# Side-chain swaps in a nanobody against a DUF4440 protein

Target, a bacterial DUF4440 domain-containing protein: MTELSDSALPADLDRVLRDYERAWRAGDAKAIASLFTEDGVLLQNHRPPIRGRPAIQAVYEGQPGSPLRLRALAYAGGDTVGYIVGGYRYGDAPHDIGKFTITLQRAPGKHWLISSDMDSMNAPPKPRPAPDTPAPTKTPPGSH

Starting nanobody: EVQLVESGGGLVQAGGSLRLSCVASGIDVEDAFLAWYRQPPGNERDWVATIWGDFTSYADSVKGRFTVSRDNAKNTLYLQMNSLEPEDTATYYCWDMQDNIWGQGTLVTVSS

This is the structural model for those sequences.
């Protein structure tokens, strides 16, 4: 299975991901919410949008820490806005289990904060079939 | 509605083995991103193991002793725990990460 290559981040953007990992590993819902702008938006897979630090903190309250690892696939940053596209995994998993896009804002000369965070989980990878294994067939039962 | 129900906890002597079960409904365990967590008495929940497709991952403290697996026909996730130590005493939970659904937990007590 081939994954997209990492992109090296500038230090100021890389800190966003490292702080996210640290807060996530600690299970620290307040620290996670503090990474967002005051009116930031969380767009979790299969969930309605959540806006604002108090609501974002509530989403993560009671979640235990987990060994999140984030890697960048693409980025751009101007003076006051930017984005990171990336993949995520847990522990020593050999592949990303999902992907994300975060949009970023800052006042000039200040640290980046997350204005929106969207993630989508990948389908579980299947082992490559052995030689002579028939390909799976998905045939619609019929047109509606 | 996703529901997860753990079972198989109990009292076991150090060095012993135990298998925990987590029966799922509302999802197919074959396609799900599932994990085991444990909460030792007086502590926070700690990650134990993850399964997703054929991928498995383990906390260092349990690697080599614990094995996560599933039975797709029974829609059940398992945690096989071998060489148990008193430090493994905890309530064990299964977790559906995608839906953020926890089971009720099952207590494992390892006596010295």
């Amino acid at each position: 299975m081939t994954e997209l290559s990492d992109s090296a981040l500038p230090a100021d953007l890389d800190r966003v991901l490292r702080d996210y990992e640290r807060a996530w590993r600690a299970g620290d819902a307040k620290a996670i919410a503090s990474l967002f702008t005051e009116d930031g938006v969380l767009l979790q897979n299969h969930r309605p949008p959540i806006r604002g630090r108090p609501a974002i903190q509530a989403v993560y309250e009671g979640q235990p820490g987990s060994p999140l690892r984030l890697r960048a696939l693409a980025y751009a940053g101007g003076d006051t806005v930017g984005y990171i596209v990336g993949g995520y995994r847990y522990g020593d998993a050999p592949h990303d289990i999902g992907k994300f896009t975060i949009t970023l804002q800052r006042a000039p000369g200040k640290h980046w904060l997350i204005s929106s965070d969207m993630d989508s989980m990948n389908a579980p990878p299947k082992p490559r079939p052995a030689p002579d294994t028939p390909a799976p067939t998905k045939t619609p039962p019929g047109s509606h | 509605e996703v529901q997860l129900v753990e079972s198989g906890g109990g009292l076991v002597q150090a060095g012993g083995s135990l298998r925990l079960s987590c029966v799922a409904s509302g999802i197919d365990v074959e396609d799900a991103f599932l994990a085991w967590y444990r909460q030792p008495p007086g502590n926070e929940r700690d990650w134990v193991a993850t399964i997703w497709g054929d991928f498995t991952s383990y906390a260092d403290s349990v690697k080599g002793r614990f094995t996560v697996s599933r039975d797709n026909a029974k829609n059940t996730l398992y945690l096989q725990m071998n060489s148990l130590e008193p430090e493994d005493t905890a309530t064990y939970y299964c977790w559906d990460m995608q839906d953020n659904i926890w089971g009720q937990g099952t207590l494992v007590t390892v006596s010295s």

The target site combines strand residues Tyr90, Ile97 and Met121 with loops spanning Asn45–Arg47, Gln63–Pro67, Gly91–His95 and Asn122–Pro127. The nanobody meets it with three binding loops (CDRs) and part of its framework. Numbering is sequential along each chain.

All structures and binding effects described here come from computation, not experiment. Swapped residues belong to the binder, and the partners they touch belong to the target. Each mutant is built from and compared with the working design, the best so far, which changes only when swaps are expressly kept.

## Phe33→Leu

Phe33 in CDR1 rests against target Tyr90, Ile97 and Met121. The predicted verdict on leucine is stabilizing for binding, and the swap is kept.

Leu33 gives up only Tyr90, while binder Tyr37 gains a hydrogen bond to Ser66. The smaller side chain may let the framework settle closer.

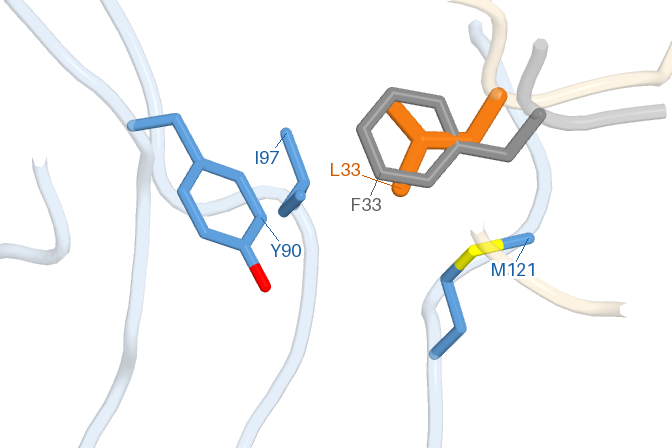
Phe33→Leu beside target Tyr90, Ile97 and Met121, with the old side chain gray, the new one orange and target residues blue. The close-ups each come from a single predicted structure, whose polar contacts are dashed; the text goes by what most predictions agree on, which may be fewer bonds.

## Phe55→Tyr

Phe55 in CDR2 touches target Pro94, His95 and Pro125. Checked in silico, tyrosine looks like a wash.

Tyr55 adds a hydrogen bond to His95, but binder Ser57 loses its bonds to Asp92, perhaps cancelling the gain.

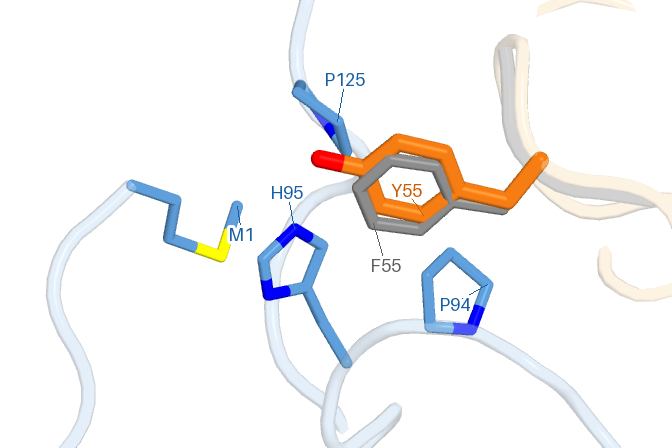
Phe55→Tyr with target Pro94, His95 and Pro125.

## Trp52→Tyr and Asp54→Glu

In CDR2, Trp52 lies against target Asp96, Ile97 and Asn122–Pro125, while Asp54 grazes Pro127. Predicted binding improves greatly, and both swaps are kept.

Tyr52 covers much the same surface, adds Met121 and hydrogen-bonds to the Asn122 backbone. Glu54 touches Lys126 and forms a backbone-to-backbone bond with Pro125. The slimmer ring may let this proline-rich loop lie alongside CDR2, though neither swap can be credited alone.

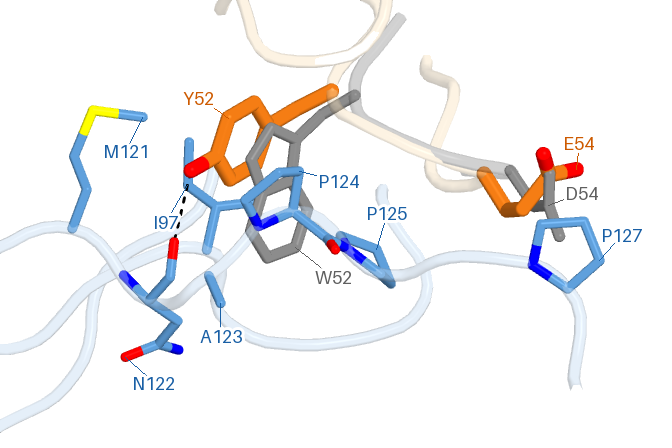
Trp52→Tyr and Asp54→Glu with target Ile97, Met121–Pro125 and Pro127.

## Phe55→Asp, Ser57→Ala and Gln98→Glu

Phe55 touches target Pro94, His95 and Pro125. Nearby Ser57 meets Gly91–Ala93 and bonds to the Tyr90 backbone, while Gln98 in CDR3 contacts Arg47 and Met121. The model says these swaps strengthen the interface, and all three are kept.

Asp55 adds a hydrogen bond to His95, Ala57 sits against Asp92 and Ala93, and Glu98 gains bonds to Asn45 and His46. Carboxylates plausibly suit these hydrogen-bond donors, but the individual contributions are unresolved.

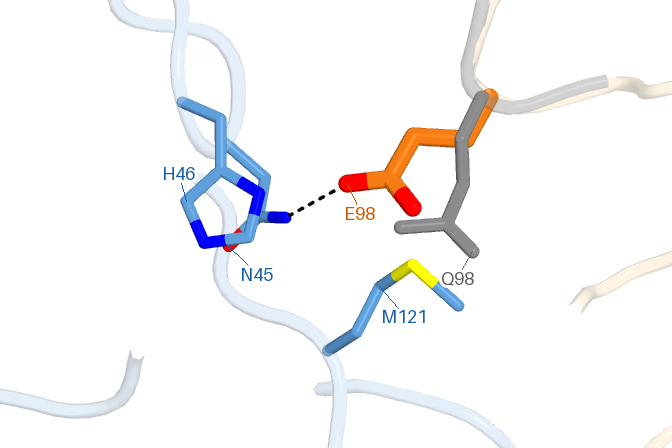
Gln98→Glu with target Asn45, His46 and Met121.

## Tyr52→Val, Glu54→Tyr and Thr56→Met

Tyr52 and Glu54 together hold target Ile97 and Met121–Pro127, while Thr56 skims Asp92–Pro94. With these CDR2 swaps present, the binder's hold is expected to loosen sharply.

The binder shifts, Val52 reaches only Ile97, and Tyr54 finds no steady partner. Valine is probably too short to replace the ring, although the other swaps may contribute.

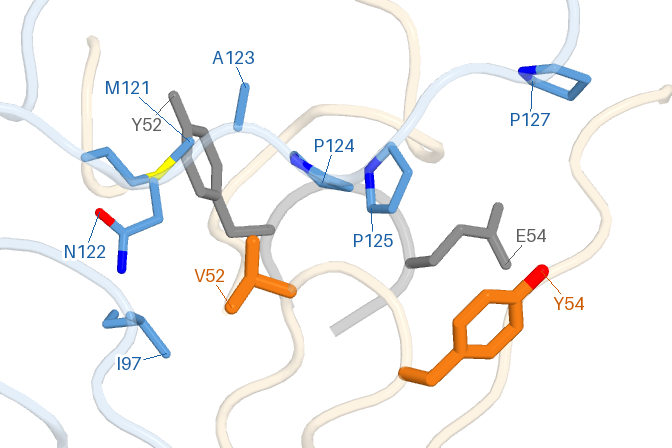
Tyr52→Val and Glu54→Tyr with target Ile97, Met121–Pro125 and Pro127.

## Asp31→Lys, Tyr52→Asp and Asp55→Tyr

Asp31 in CDR1 grazes target Pro124, Tyr52 covers Ile97 and Met121–Pro125, and Asp55 bonds to His95. The computed verdict is strongly destabilizing for binding.

The mutant cannot be placed reliably, so its contacts are unknown. A charge at position 52, facing a largely nonpolar patch, is a reasonable suspect.

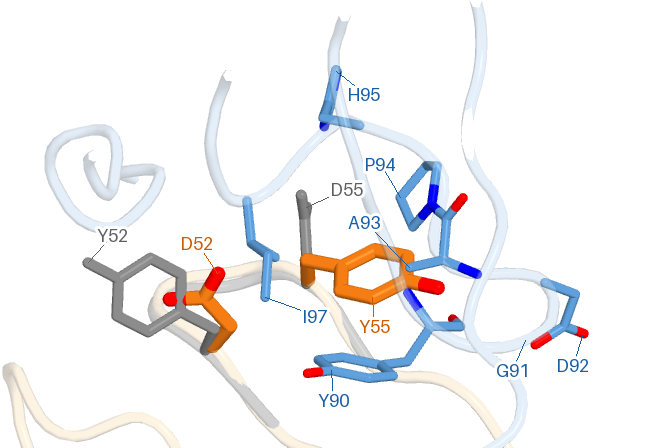
Tyr52→Asp and Asp55→Tyr, laid onto the working design's pose, with target Tyr90–His95 and Ile97.

## Asp31→Leu and Tyr52→Met

Asp31 lies at the edge of target Pro124, and Tyr52 reaches from Ile97 to Pro125. In silico, this pair looks like a downgrade.

Leu31 meets Pro124, but Met52 lets go of Ala123–Pro125, and binder Glu54 loses its loop contacts. A flexible chain seems to support the loop less well than a flat ring.

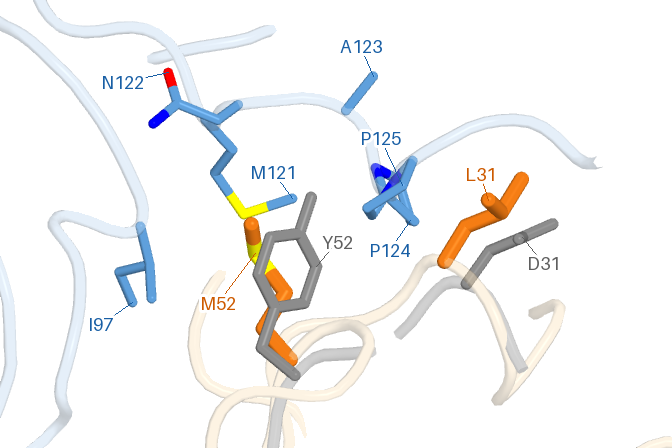
Asp31→Leu and Tyr52→Met with target Ile97 and Met121–Pro125.

## Thr56→Arg and Asp99→Asn

Thr56 only brushes target Asp92–Pro94, as Asp99 in CDR3 does Arg47. Predicted binding remains comparable.

Both new side chains stay at the margin, which may explain why their altered charges matter little.

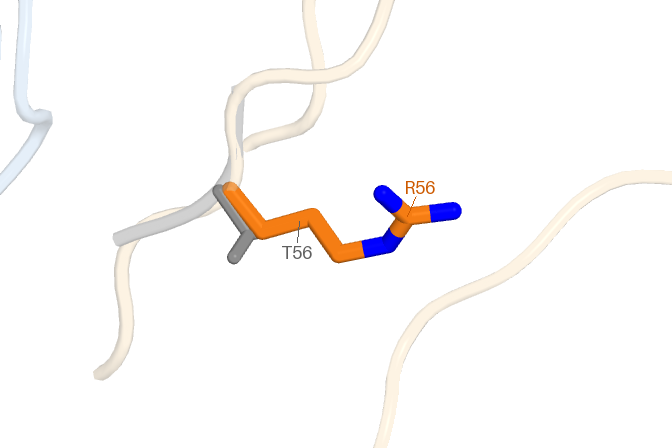
Thr56→Arg, with no target residue near enough to draw.

## Leu33→Ile, Ala57→Leu and Tyr58→Lys

Leu33 touches target Ile97 and Met121. In CDR2, Ala57 meets Asp92 and Ala93, and the Tyr58 backbone bonds to Asp92. The model says these swaps weaken the interface severely.

No trustworthy arrangement of the complex emerges. Leucine may crowd the Asp92 loop, but there are no contacts to confirm this or to clear the other swaps.

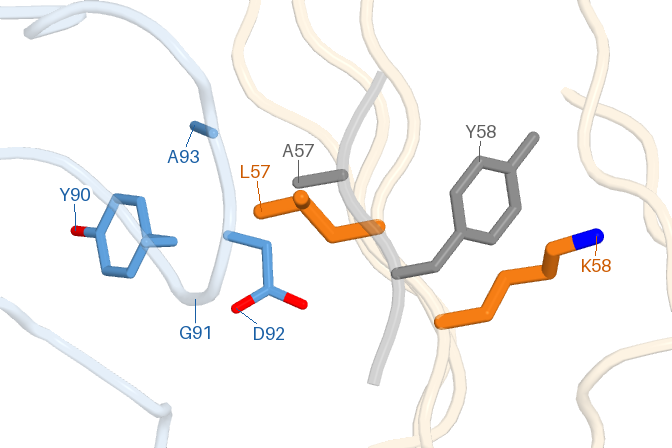
Ala57→Leu and Tyr58→Lys with target Tyr90–Ala93.

## Leu33→Phe, Glu54→Asp and Asp55→Val

Leu33 rests on target Ile97 and Met121, Glu54 follows Pro125–Pro127, and Asp55 bonds to His95. Given these swaps, the binder's hold is predicted to loosen.

Phe33 regains Tyr90, but Asp54 lacks the backbone bond to Pro125, and Val55 leaves Pro94 and His95. The lost polar contacts may outweigh the added packing.

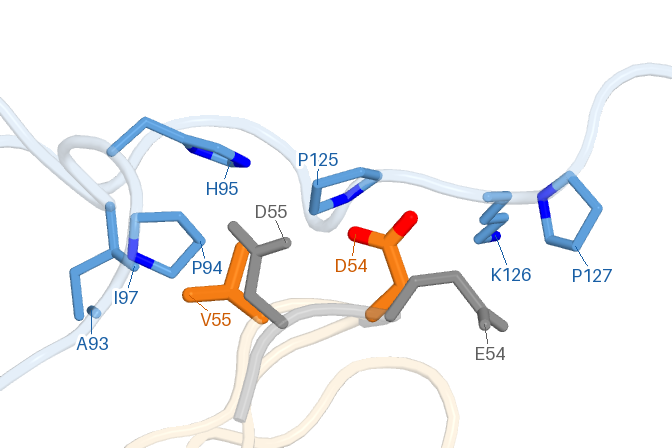
Glu54→Asp and Asp55→Val with target Ala93–His95, Ile97 and Pro125–Pro127.

## Glu54→Arg

Glu54 bonds to target Pro125 and leans on Lys126 and Pro127. The predicted verdict on reversing its charge is neutral for binding.

Arg54 preserves the backbone bond, suggesting that main-chain position matters more here than charge.

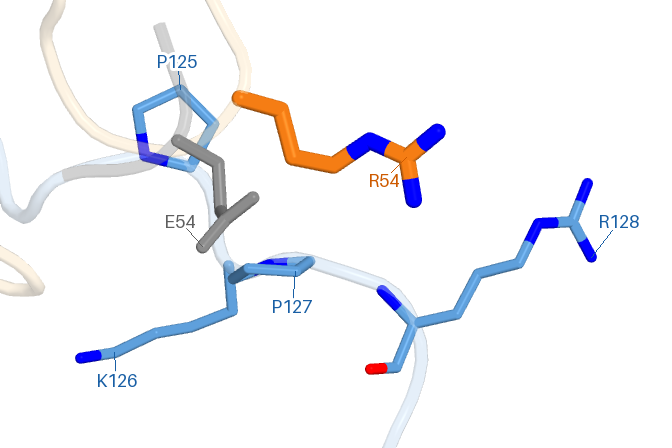
Glu54→Arg with target Pro125–Arg128.

## Glu54→Asp, Glu98→Met and Asp99→Asn

Glu54 lies along target Pro125–Pro127, Glu98 bonds to Asn45, His46 and Arg47, and Asp99 skims Arg47. In silico, the combination looks about even.

Asp54 retains the backbone bond this time. Met98 loses the Asn45 and His46 bonds but keeps its backbone bond to Arg47 and its packing against Met121, so a carboxylate appears dispensable here.

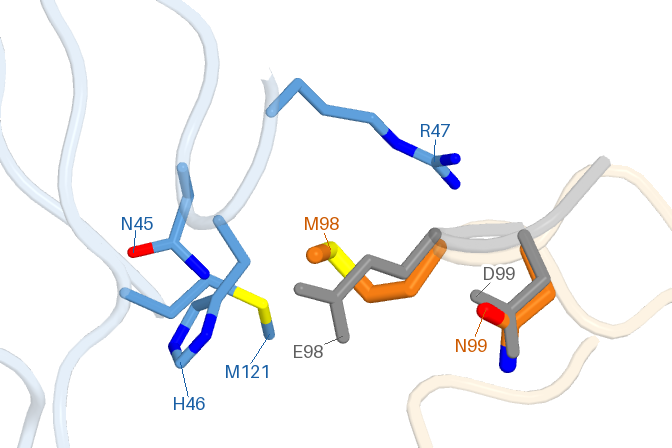
Glu98→Met and Asp99→Asn with target Asn45–Arg47 and Met121.

## Thr50→Glu, Asp55→Ser and Tyr58→Phe

Within CDR2, Thr50 scarcely reaches target Tyr90, Asp55 contacts Pro94, His95 and Pro125, and the Tyr58 backbone bonds to Asp92. Modelled binding deteriorates.

Glu50 presses against Tyr90 and Phe58 keeps the backbone bond, but Ser55 touches only Pro125. Either losing His95 or placing a charge against Tyr90 could be responsible.

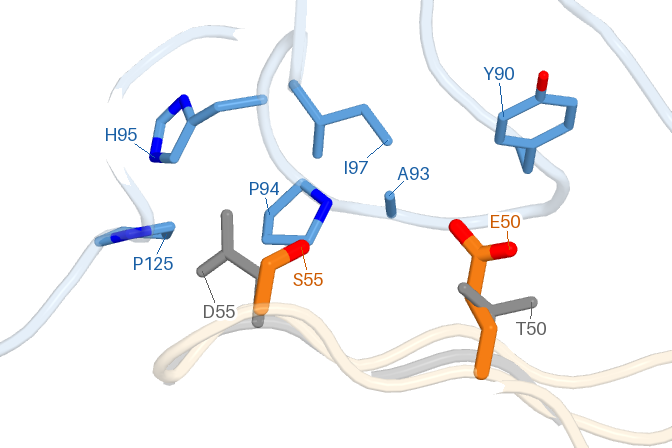
Thr50→Glu and Asp55→Ser with target Tyr90, Ala93–His95, Ile97 and Pro125.

## Tyr52→Gly

Tyr52 bridges target Ile97 and Met121–Pro125. The model says removing its side chain weakens the interface.

Gly52 hardly reaches Ile97, and the unchanged binder Glu54 loses Pro125–Pro127. This single swap suggests that the ring also positions the target loop for Glu54.

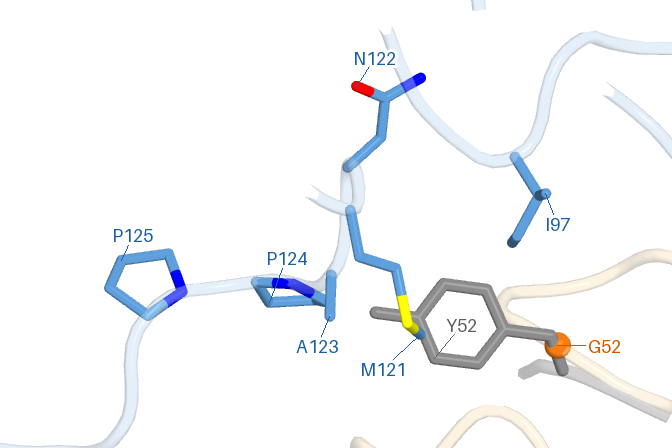
Tyr52→Gly with target Ile97 and Met121–Pro125.

## Asp31→Met

Asp31 makes glancing contact with target Pro124. With methionine in its place, the binder's grip is expected to stay much the same.

Met31 packs against Pro124, but this contact is probably too peripheral to add much.

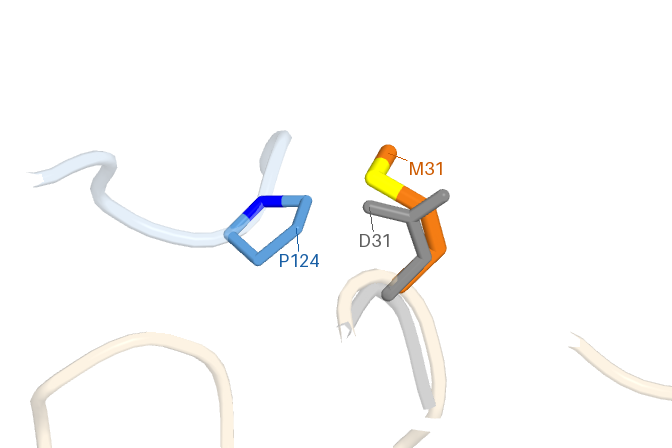
Asp31→Met with target Pro124.

## Tyr52→Phe

Besides its packing, Tyr52 hydrogen-bonds to the backbone of target Asn122. The computed verdict on removing its hydroxyl is neutral for binding.

Phe52 touches the same residues without that bond, so the ring appears to do most of the work.

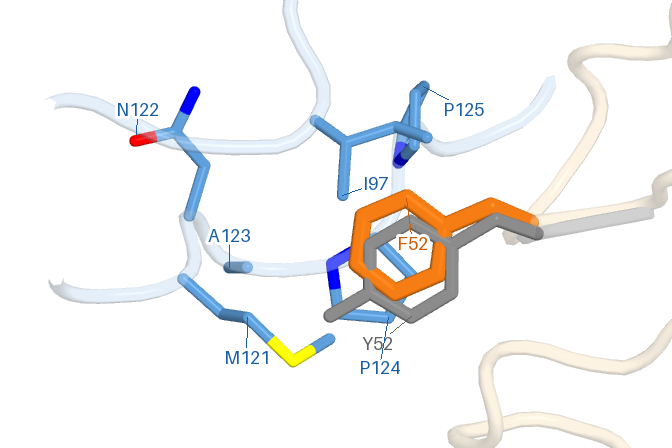
Tyr52→Phe with target Ile97 and Met121–Pro125.

## The final design

The best design carries Phe33→Leu, Trp52→Tyr, Asp54→Glu, Phe55→Asp, Ser57→Ala and Gln98→Glu. Its interface is modelled with confidence, and it is predicted to bind far better than the starting nanobody.

Final sequence: EVQLVESGGGLVQAGGSLRLSCVASGIDVEDALLAWYRQPPGNERDWVATIYGEDTAYADSVKGRFTVSRDNAKNTLYLQMNSLEPEDTATYYCWDMEDNIWGQGTLVTVSS

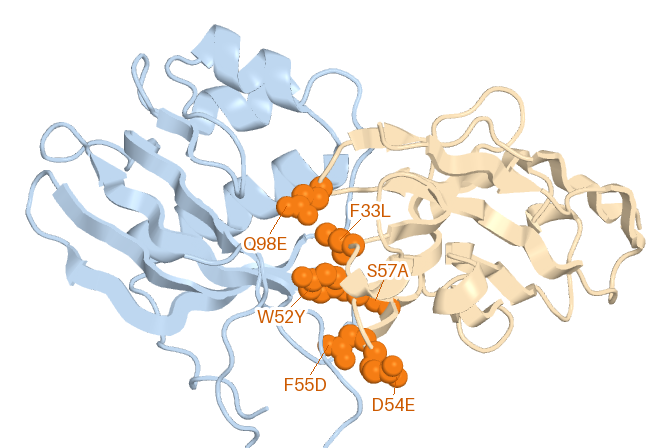
The final complex, with the target pale blue, the binder pale orange and the changed side chains as orange spheres.

## What this target wants

The predictions favor a single aromatic ring, tyrosine or phenylalanine, at binder position 52, against target Ile97 and Met121–Pro125. Position 54 supplies a backbone bond to Pro125 and accepts either charge. Position 55 fares best with a side chain that reaches Pro94 and His95, as aspartate does.

Around this core, the models favor leucine at 33 against Ile97 and Met121, a small residue at 57 beside Asp92, and glutamate or methionine at 98 against Met121. Binder Tyr37, Trp47, Trp95 and Trp102 cover the target's Gln63–Pro67 loop, though no swap tests them. Positions 31, 56 and 99 appear to offer little gain.

The predictions argue most clearly against a nonaromatic residue at 52. Serine or valine at 55, bulk at 57 and charge at 50 also warrant caution, although each appears only alongside other swaps.